The target was the PTS EIIA type-1 domain of the *Bacillus subtilis* PTS system glucose-specific EIICBA component.

Target sequence: DQVFSGKMMGDGFAILPSEGIVVSPVRGKILNVFPTKHAIGLQSDGGREILIHFGIDTVSLKGEGFTSFVSEGDRVEPGQKLLEVDLDAVKPNVPSLMTPIVFTN

Starting antibody Fv, numbered sequentially along each chain: VH: EVQLVQSGAEVKKPGSSVKVSCKASGGSFSSYSISWVRQAPGQGLEWMGVIYPSSGSTNYAQKFQGRVTITADESTSTAYMELSSLRSEDTAVYYCARTAPFKFFIALAYWGQGTLVTVSS VL: NFMLTQPHSVSESPGKTVTISCTRSSGDILEGFVQWYQQRPGSAPTTVIYEDKKRPSGVPDRFSGSIDSSSNSASLTISGLKTEDEADYYCQSADFSKRVLVFGGGTKLTVL

Modelled complex:
Amino acid sequence: DQVFSGKMMGDGFAILPSEGIVVSPVRGKILNVFPTKHAIGLQSDGGREILIHFGIDTVSLKGEGFTSFVSEGDRVEPGQKLLEVDLDAVKPNVPSLMTPIVFTN
Amino acid sequence: EVQLVQSGAEVKKPGSSVKVSCKASGGSFSSYSISWVRQAPGQGLEWMGVIYPSSGSTNYAQKFQGRVTITADESTSTAYMELSSLRSEDTAVYYCARTAPFKFFIALAYWGQGTLVTVSS
Amino acid sequence: NFMLTQPHSVSESPGKTVTISCTRSSGDILEGFVQWYQQRPGSAPTTVIYEDKKRPSGVPDRFSGSIDSSSNSASLTISGLKTEDEADYYCQSADFSKRVLVFGGGTKLTVL
């Protein structure tokens, strides 16, 4: 489960996860899964485009510690698991686990 | 099937404004974002900003913030880019371009033919 | 914002292979998805590669895209060069946190 402890930031918000499970915040469709699986793009049924980017500088891990449970084109429900993150592998190697959730439209 | 047709060339004086139109056909106008990109003579492509017609949300490159306004009219499937306080360095071809369906604001899949705006005294 | 740096020009003979680089100045190339556009003189750009290595319908398979994370760069490779490939080529990526698109400076490809 995600632990929601974030604050609003511009066109979105951020969370500080205590667990390595990323779930969908919306009913919608998966637009992109980044090759390193640290980030996922979604579109809600209302048309909002959402980027979930797990952690800060986590792209540097080149996919280590990240597992995707979804693919481009998949429909998703709120709360559906998207990514699983091995926090023990990731946390010591990046500046922060803070996870921005950005509205890109 | 998807076409973006832009308004014709314009000659403007420094200090004035220009408004370029971009009429979209094919597909739902509100389903995509439209960006404006310019190209000065002999120079590269420069992104200016984007509009999401469904929400009216815009975002502009910092260089143009305060001088550019991008709007859209869903009833005519037309986007507009207005650039104010024109200078000679604003002489360029201005393109509108649209994203691919069901993709993030990543790629500009369809491009208009371009509109030359010349700024000279 | 980051910049994307391309060589100003490249040239190669018909039938040969050319590679055009696109290096990201800050942040990771893997954060932005890379597109490549071809622009012939007097014409609007057209997409030859999107999302790092995907080809739009109608683009020959001799056009390919790749990412080299160790050098923080993307590349467009054109094999079996033809004279009609002579054009300007631009890479482009996105900065999602700032909601902007960034173009490379462009590369003039000459086929001699």

All structures and outcomes were computed predictions, not laboratory measurements.

## Design 1: VH 52

VH Tyr52→Asn replaced a CDR-H2 residue that lay against target Thr104 and Asn105 and hydrogen-bonded to the Thr104 backbone. The design ranked worse than the start and was dropped. It could not be placed reliably on the target, so lost ring packing was only a possible cause.

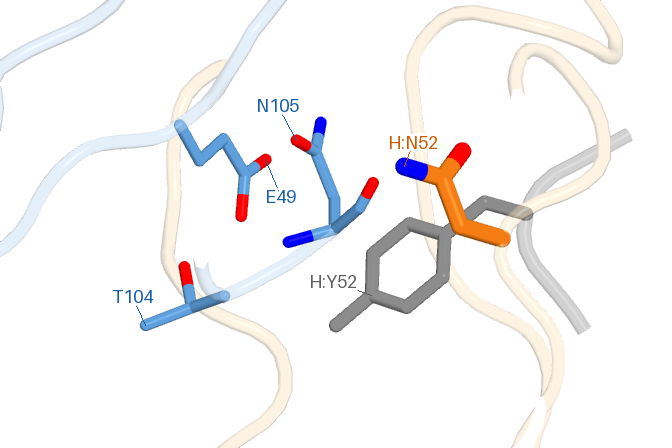
VH Tyr52→Asn, with the old side chain gray, the new one orange, and target Glu49, Thr104 and Asn105 blue. These views use one predicted model apiece and draw its polar contacts as dashes; only those that persist from model to model count as bonds in the text.

## Design 2: VL 99

VL Arg99→Leu, in CDR-L3, removed a side chain that formed a salt bridge with target Asp11 and touched Thr104. The mutation was predicted to impair binding and was discarded. The modelled complex was uncertain, but leucine's inability to pair with an acid may have mattered.

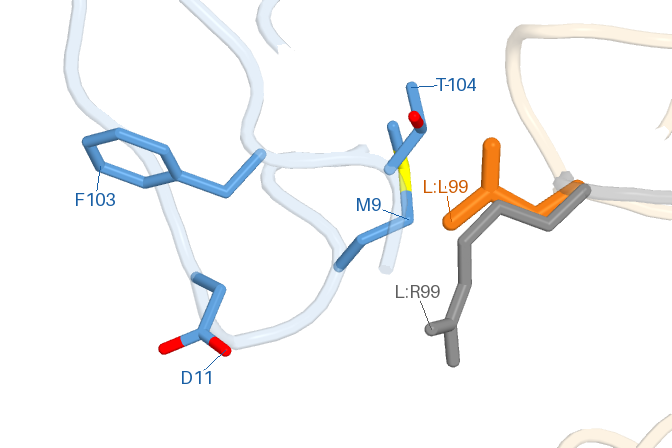
VL Arg99→Leu beside target Met9, Asp11, Phe103 and Thr104.

## Design 3: VL 33

VL Phe33→Leu exchanged a CDR-L1 ring that covered target Asn32, Phe34 and Pro35. It was predicted to be tolerated but was not kept. Leucine reached only Phe34, suggesting that a smaller hydrophobic contact sufficed in this background.

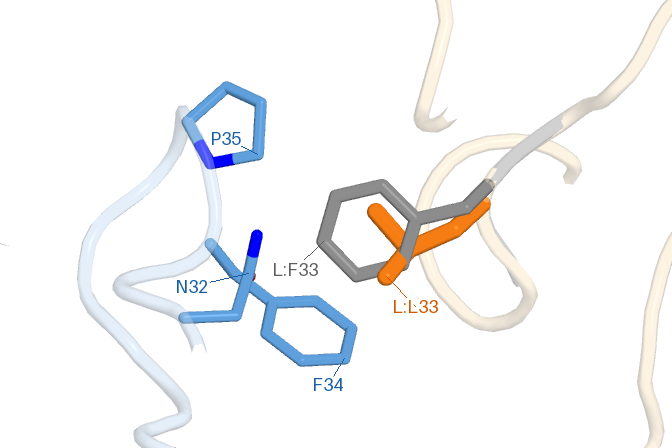
VL Phe33→Leu beside target Asn32, Phe34 and Pro35.

## Design 4: VL 97

VL Ser97→Phe enlarged a CDR-L3 residue that had no consistent contact with the target. A large predicted gain made this the best design so far. The ring packed against target His53, Pro100 and Val102, probably burying a largely nonpolar strand surface that the small, polar serine had left uncovered.

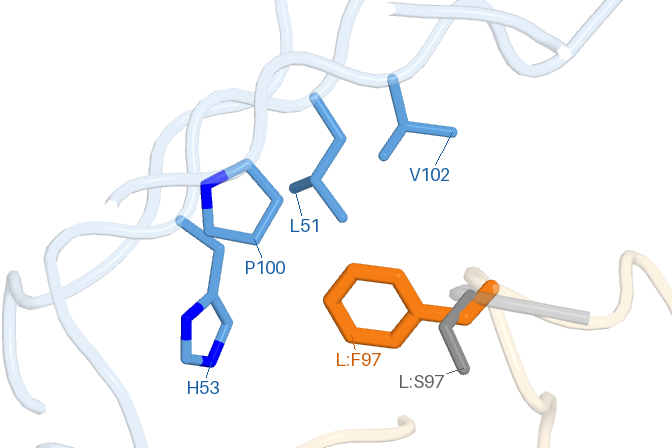
VL Ser97→Phe with target Leu51, His53, Pro100 and Val102.

## Design 5: VH 57

VH Ser57→Gly removed a CDR-H2 side chain that grazed target Asn105. The ranking was essentially unchanged, and serine stayed. Glycine made no lasting contact, and although contacts shifted elsewhere, the serine seemed to contribute little.

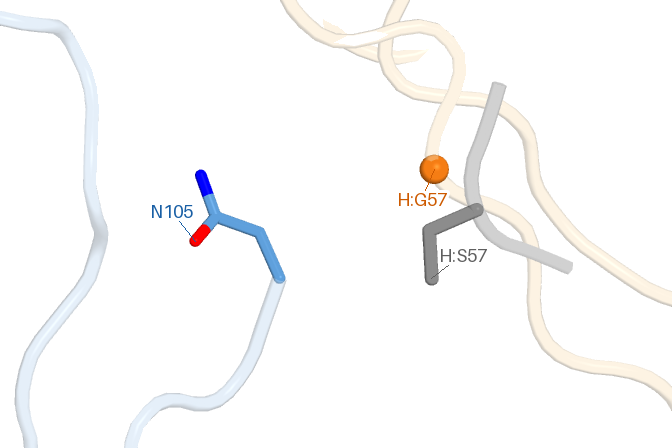
VH Ser57→Gly near target Asn105.

## Design 6: VH 104

VH Phe104→Thr shortened a CDR-H3 residue resting on target Leu31, Gly41, Glu49 and Thr104. The design ranked about level with the best design so far and was not adopted. Threonine only brushed the target, while VH Tyr52, VH Phe102 and VL Leu30 gained packing that may have offset the missing ring.

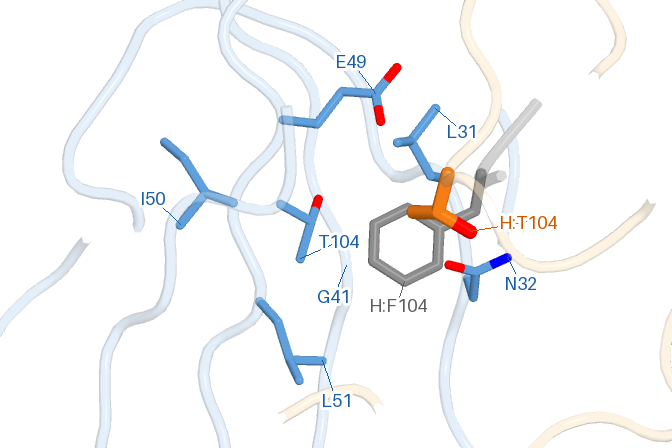
VH Phe104→Thr with target residues including Leu31, Gly41, Glu49 and Thr104.

## Design 7: VH 102 and 106

VH Phe102→Gln and VH Ile106→Phe were combined in CDR-H3. Phe102 had lightly touched target Lys29, Leu31 and Gln43, and Ile106 had just reached target Asn32. The pair was predicted to be advantageous, and both were carried forward. Gln102 packed against and hydrogen-bonded to target Lys29, whereas Phe106 remained marginal. An amide suits a lysine's amino group, but neither mutation was tested alone, so neither could be credited.

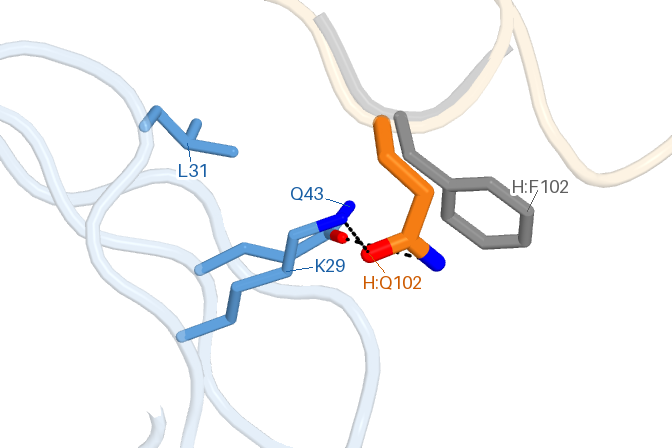
VH Phe102→Gln beside target Lys29, Leu31 and Gln43.

## Design 8: VH 102 and VL 33

VH Gln102→Phe removed the hydrogen-bond partner of target Lys29, and VL Phe33→Leu replaced the ring over target Asn32, Phe34 and Pro35. The result was a predicted loss, and neither was retained. Phe102 made only glancing contacts, Leu33 touched only Phe34, and VH Lys103 lost its salt bridge to target Glu72. Since Leu33 had been tolerated earlier, several small losses may have added up.

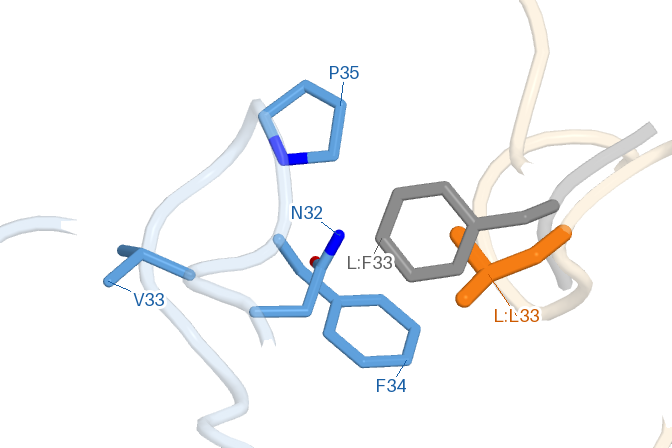
VL Phe33→Leu with target Asn32, Val33, Phe34 and Pro35.

## Design 9: VH 102 and VL 33 again

VH Gln102→Phe was next paired with VL Phe33→Tyr, altering the same contacts with target Lys29, Asn32, Phe34 and Pro35. This design ranked far worse than the best design so far and was rejected. Tyr33 kept the ring's packing and hydrogen-bonded to target Asn32, while Phe102 lay on target Leu31 and Gln43. Hydrogen bonds to target Lys29 and Thr104 disappeared, but others formed, so the contacts did not explain the size of the loss.

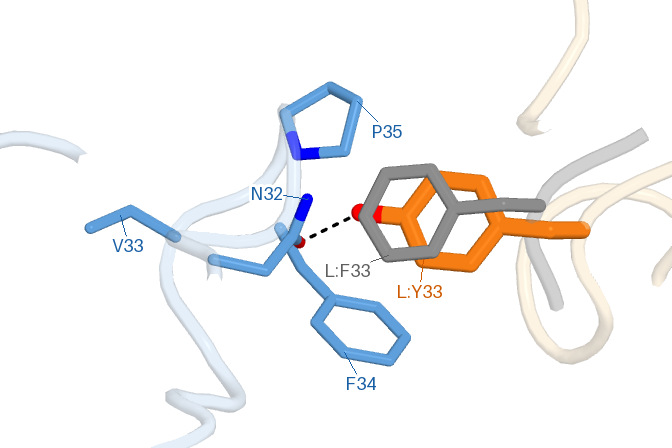
VL Phe33→Tyr with target Asn32, Val33, Phe34 and Pro35.

## Design 10: VL 51 and 96

VL Glu51→Gln neutralized a CDR-L2 residue that hydrogen-bonded to target Asn32 near the like-charged Glu72. Alongside it, VL Phe96→Val shrank a CDR-L3 residue touching target Phe34 and Leu51. The predicted effect was neutral, and neither was kept. Gln51 made little contact, Val96 retained only Leu51, and VH Phe105 gained packing. Relief of charge repulsion may have helped balance the lost contacts.

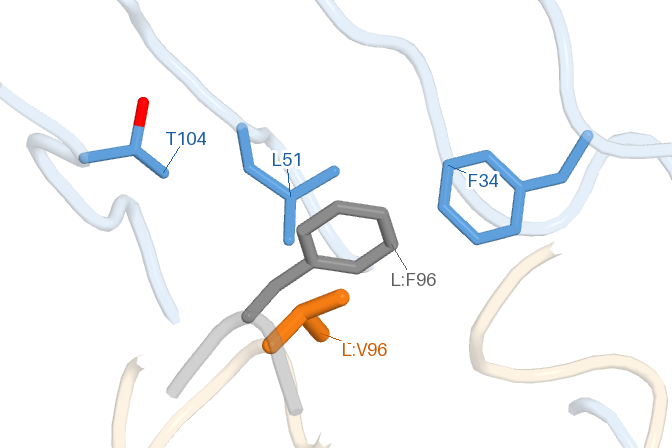
VL Phe96→Val near target Phe34, Leu51 and Thr104.

## Design 11: VH 103 and VL 97

VH Lys103→Tyr replaced the CDR-H3 salt-bridge partner of target Glu72, and VL Phe97→Gln replaced the ring on target His53, Pro100 and Val102. Together they were predicted to be highly damaging and were discarded. No dependable binding geometry emerged. Design 4 suggested that losing Phe97 mattered, although the lysine's share could not be separated.

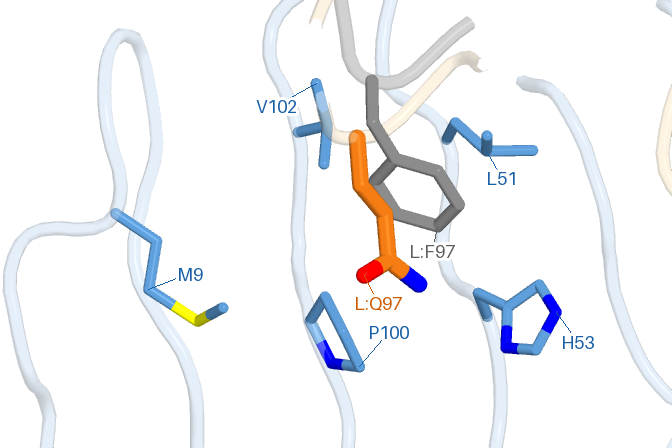
VL Phe97→Gln with target Met9, Leu51, His53, Pro100 and Val102.

## Design 12: VH 104 and VL 33

VH Phe104→Arg changed the ring then contacting target Leu31, Asn32, Gly41 and Glu49, while VL Phe33→Tyr changed the one on target Asn32, Phe34 and Pro35. A large predicted loss followed, leaving the best design so far in place. The model was too uncertain to assign contacts. A long, charged side chain may have suited the partly nonpolar patch poorly, but Tyr33, shared with design 9, could also have been responsible.

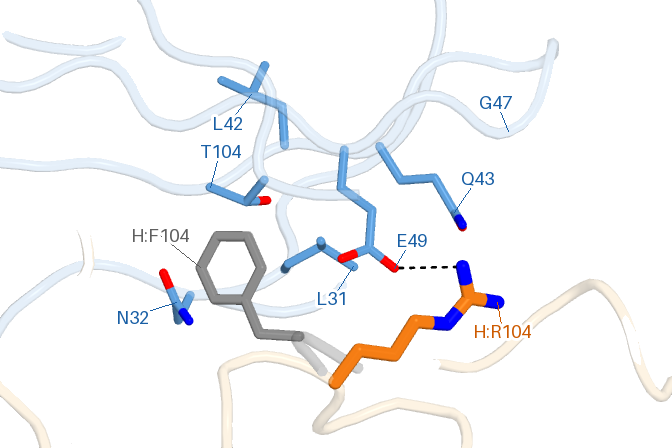
VH Phe104→Arg with target residues including Leu31, Asn32, Gln43 and Glu49.

## Design 13: VH 52 and 102

VH Tyr52→Phe and VH Gln102→Phe replaced residues hydrogen-bonded to the target's Thr104 backbone and Lys29, respectively. The pair was predicted to be tolerated but was not carried forward. Both bonds vanished, yet Phe52 still packed against target Asn105 and Phe102 against Lys29. Packing therefore appeared sufficient at these positions.

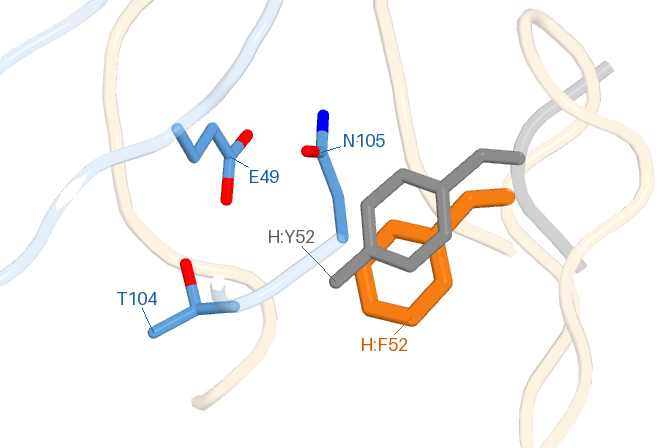
VH Tyr52→Phe beside target Glu49, Thr104 and Asn105.

## Design 14: VL 96

VL Phe96→Tyr added a hydroxyl to the ring lying on target Phe34 and Leu51. It was predicted to improve binding and was kept. Tyr96 held the same contacts, and neighboring VL Phe97 now also reached target Leu51. With no hydrogen bond from the hydroxyl to the target, closer seating of CDR-L3 was a tentative explanation.

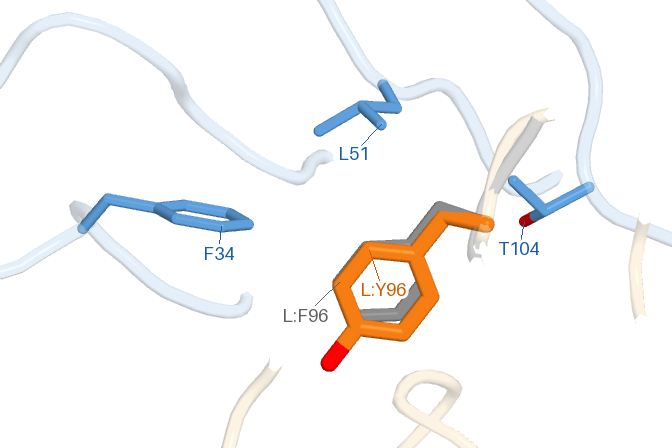
VL Phe96→Tyr near target Phe34, Leu51 and Thr104.

## Final design and predicted preferences

Design 14 was the best overall and ranked far better than the start. It carried VH Phe102→Gln, VH Ile106→Phe, VL Phe96→Tyr and VL Ser97→Phe, and its interface was predicted with moderate confidence.

Final sequence: VH: EVQLVQSGAEVKKPGSSVKVSCKASGGSFSSYSISWVRQAPGQGLEWMGVIYPSSGSTNYAQKFQGRVTITADESTSTAYMELSSLRSEDTAVYYCARTAPQKFFFALAYWGQGTLVTVSS VL: NFMLTQPHSVSESPGKTVTISCTRSSGDILEGFVQWYQQRPGSAPTTVIYEDKKRPSGVPDRFSGSIDSSSNSASLTISGLKTEDEADYYCQSADYFKRVLVFGGGTKLTVL

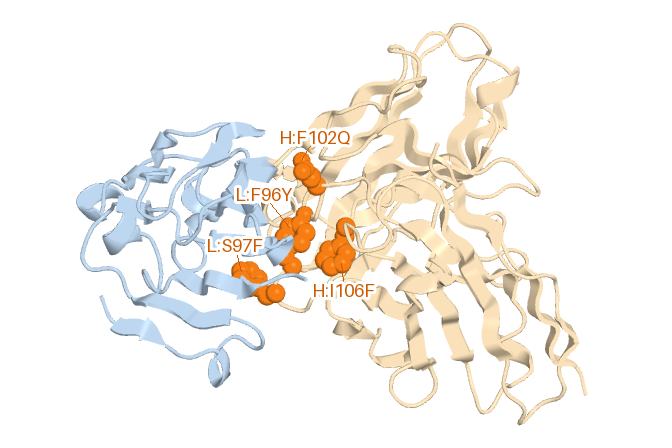
The final complex, with the target pale blue, the binder pale orange, and side chains differing from the start as orange spheres.

The predictions most clearly favored aromatic residues in CDR-L3: VL Phe97 over target Leu51, His53, Pro100 and Val102, and VL Tyr96 against target Phe34 and Leu51. They also favored a ring at VH 52 and, in the starting background, arginine over leucine at VL 99. VH Gln102 and Phe106 were favored as a pair, although the hydrogen bond to target Lys29 appeared dispensable.

Polar contacts, none tested in isolation, surrounded this packing. VH Lys103 and VL Lys54 paired with target Glu72, VL Asp28 paired with target Lys62, and VL Glu31 hydrogen-bonded to target His38 and His53. Smaller side chains were tolerated singly at VH 104 and VL 33, without gain.

The predictions argued against asparagine at VH 52 and polar replacements for VL Phe97. On the evidence of paired mutations only, they also disfavored tyrosine at VL 33 or VH 103, arginine at VH 104, and VL Leu33 combined with reverting VH Gln102.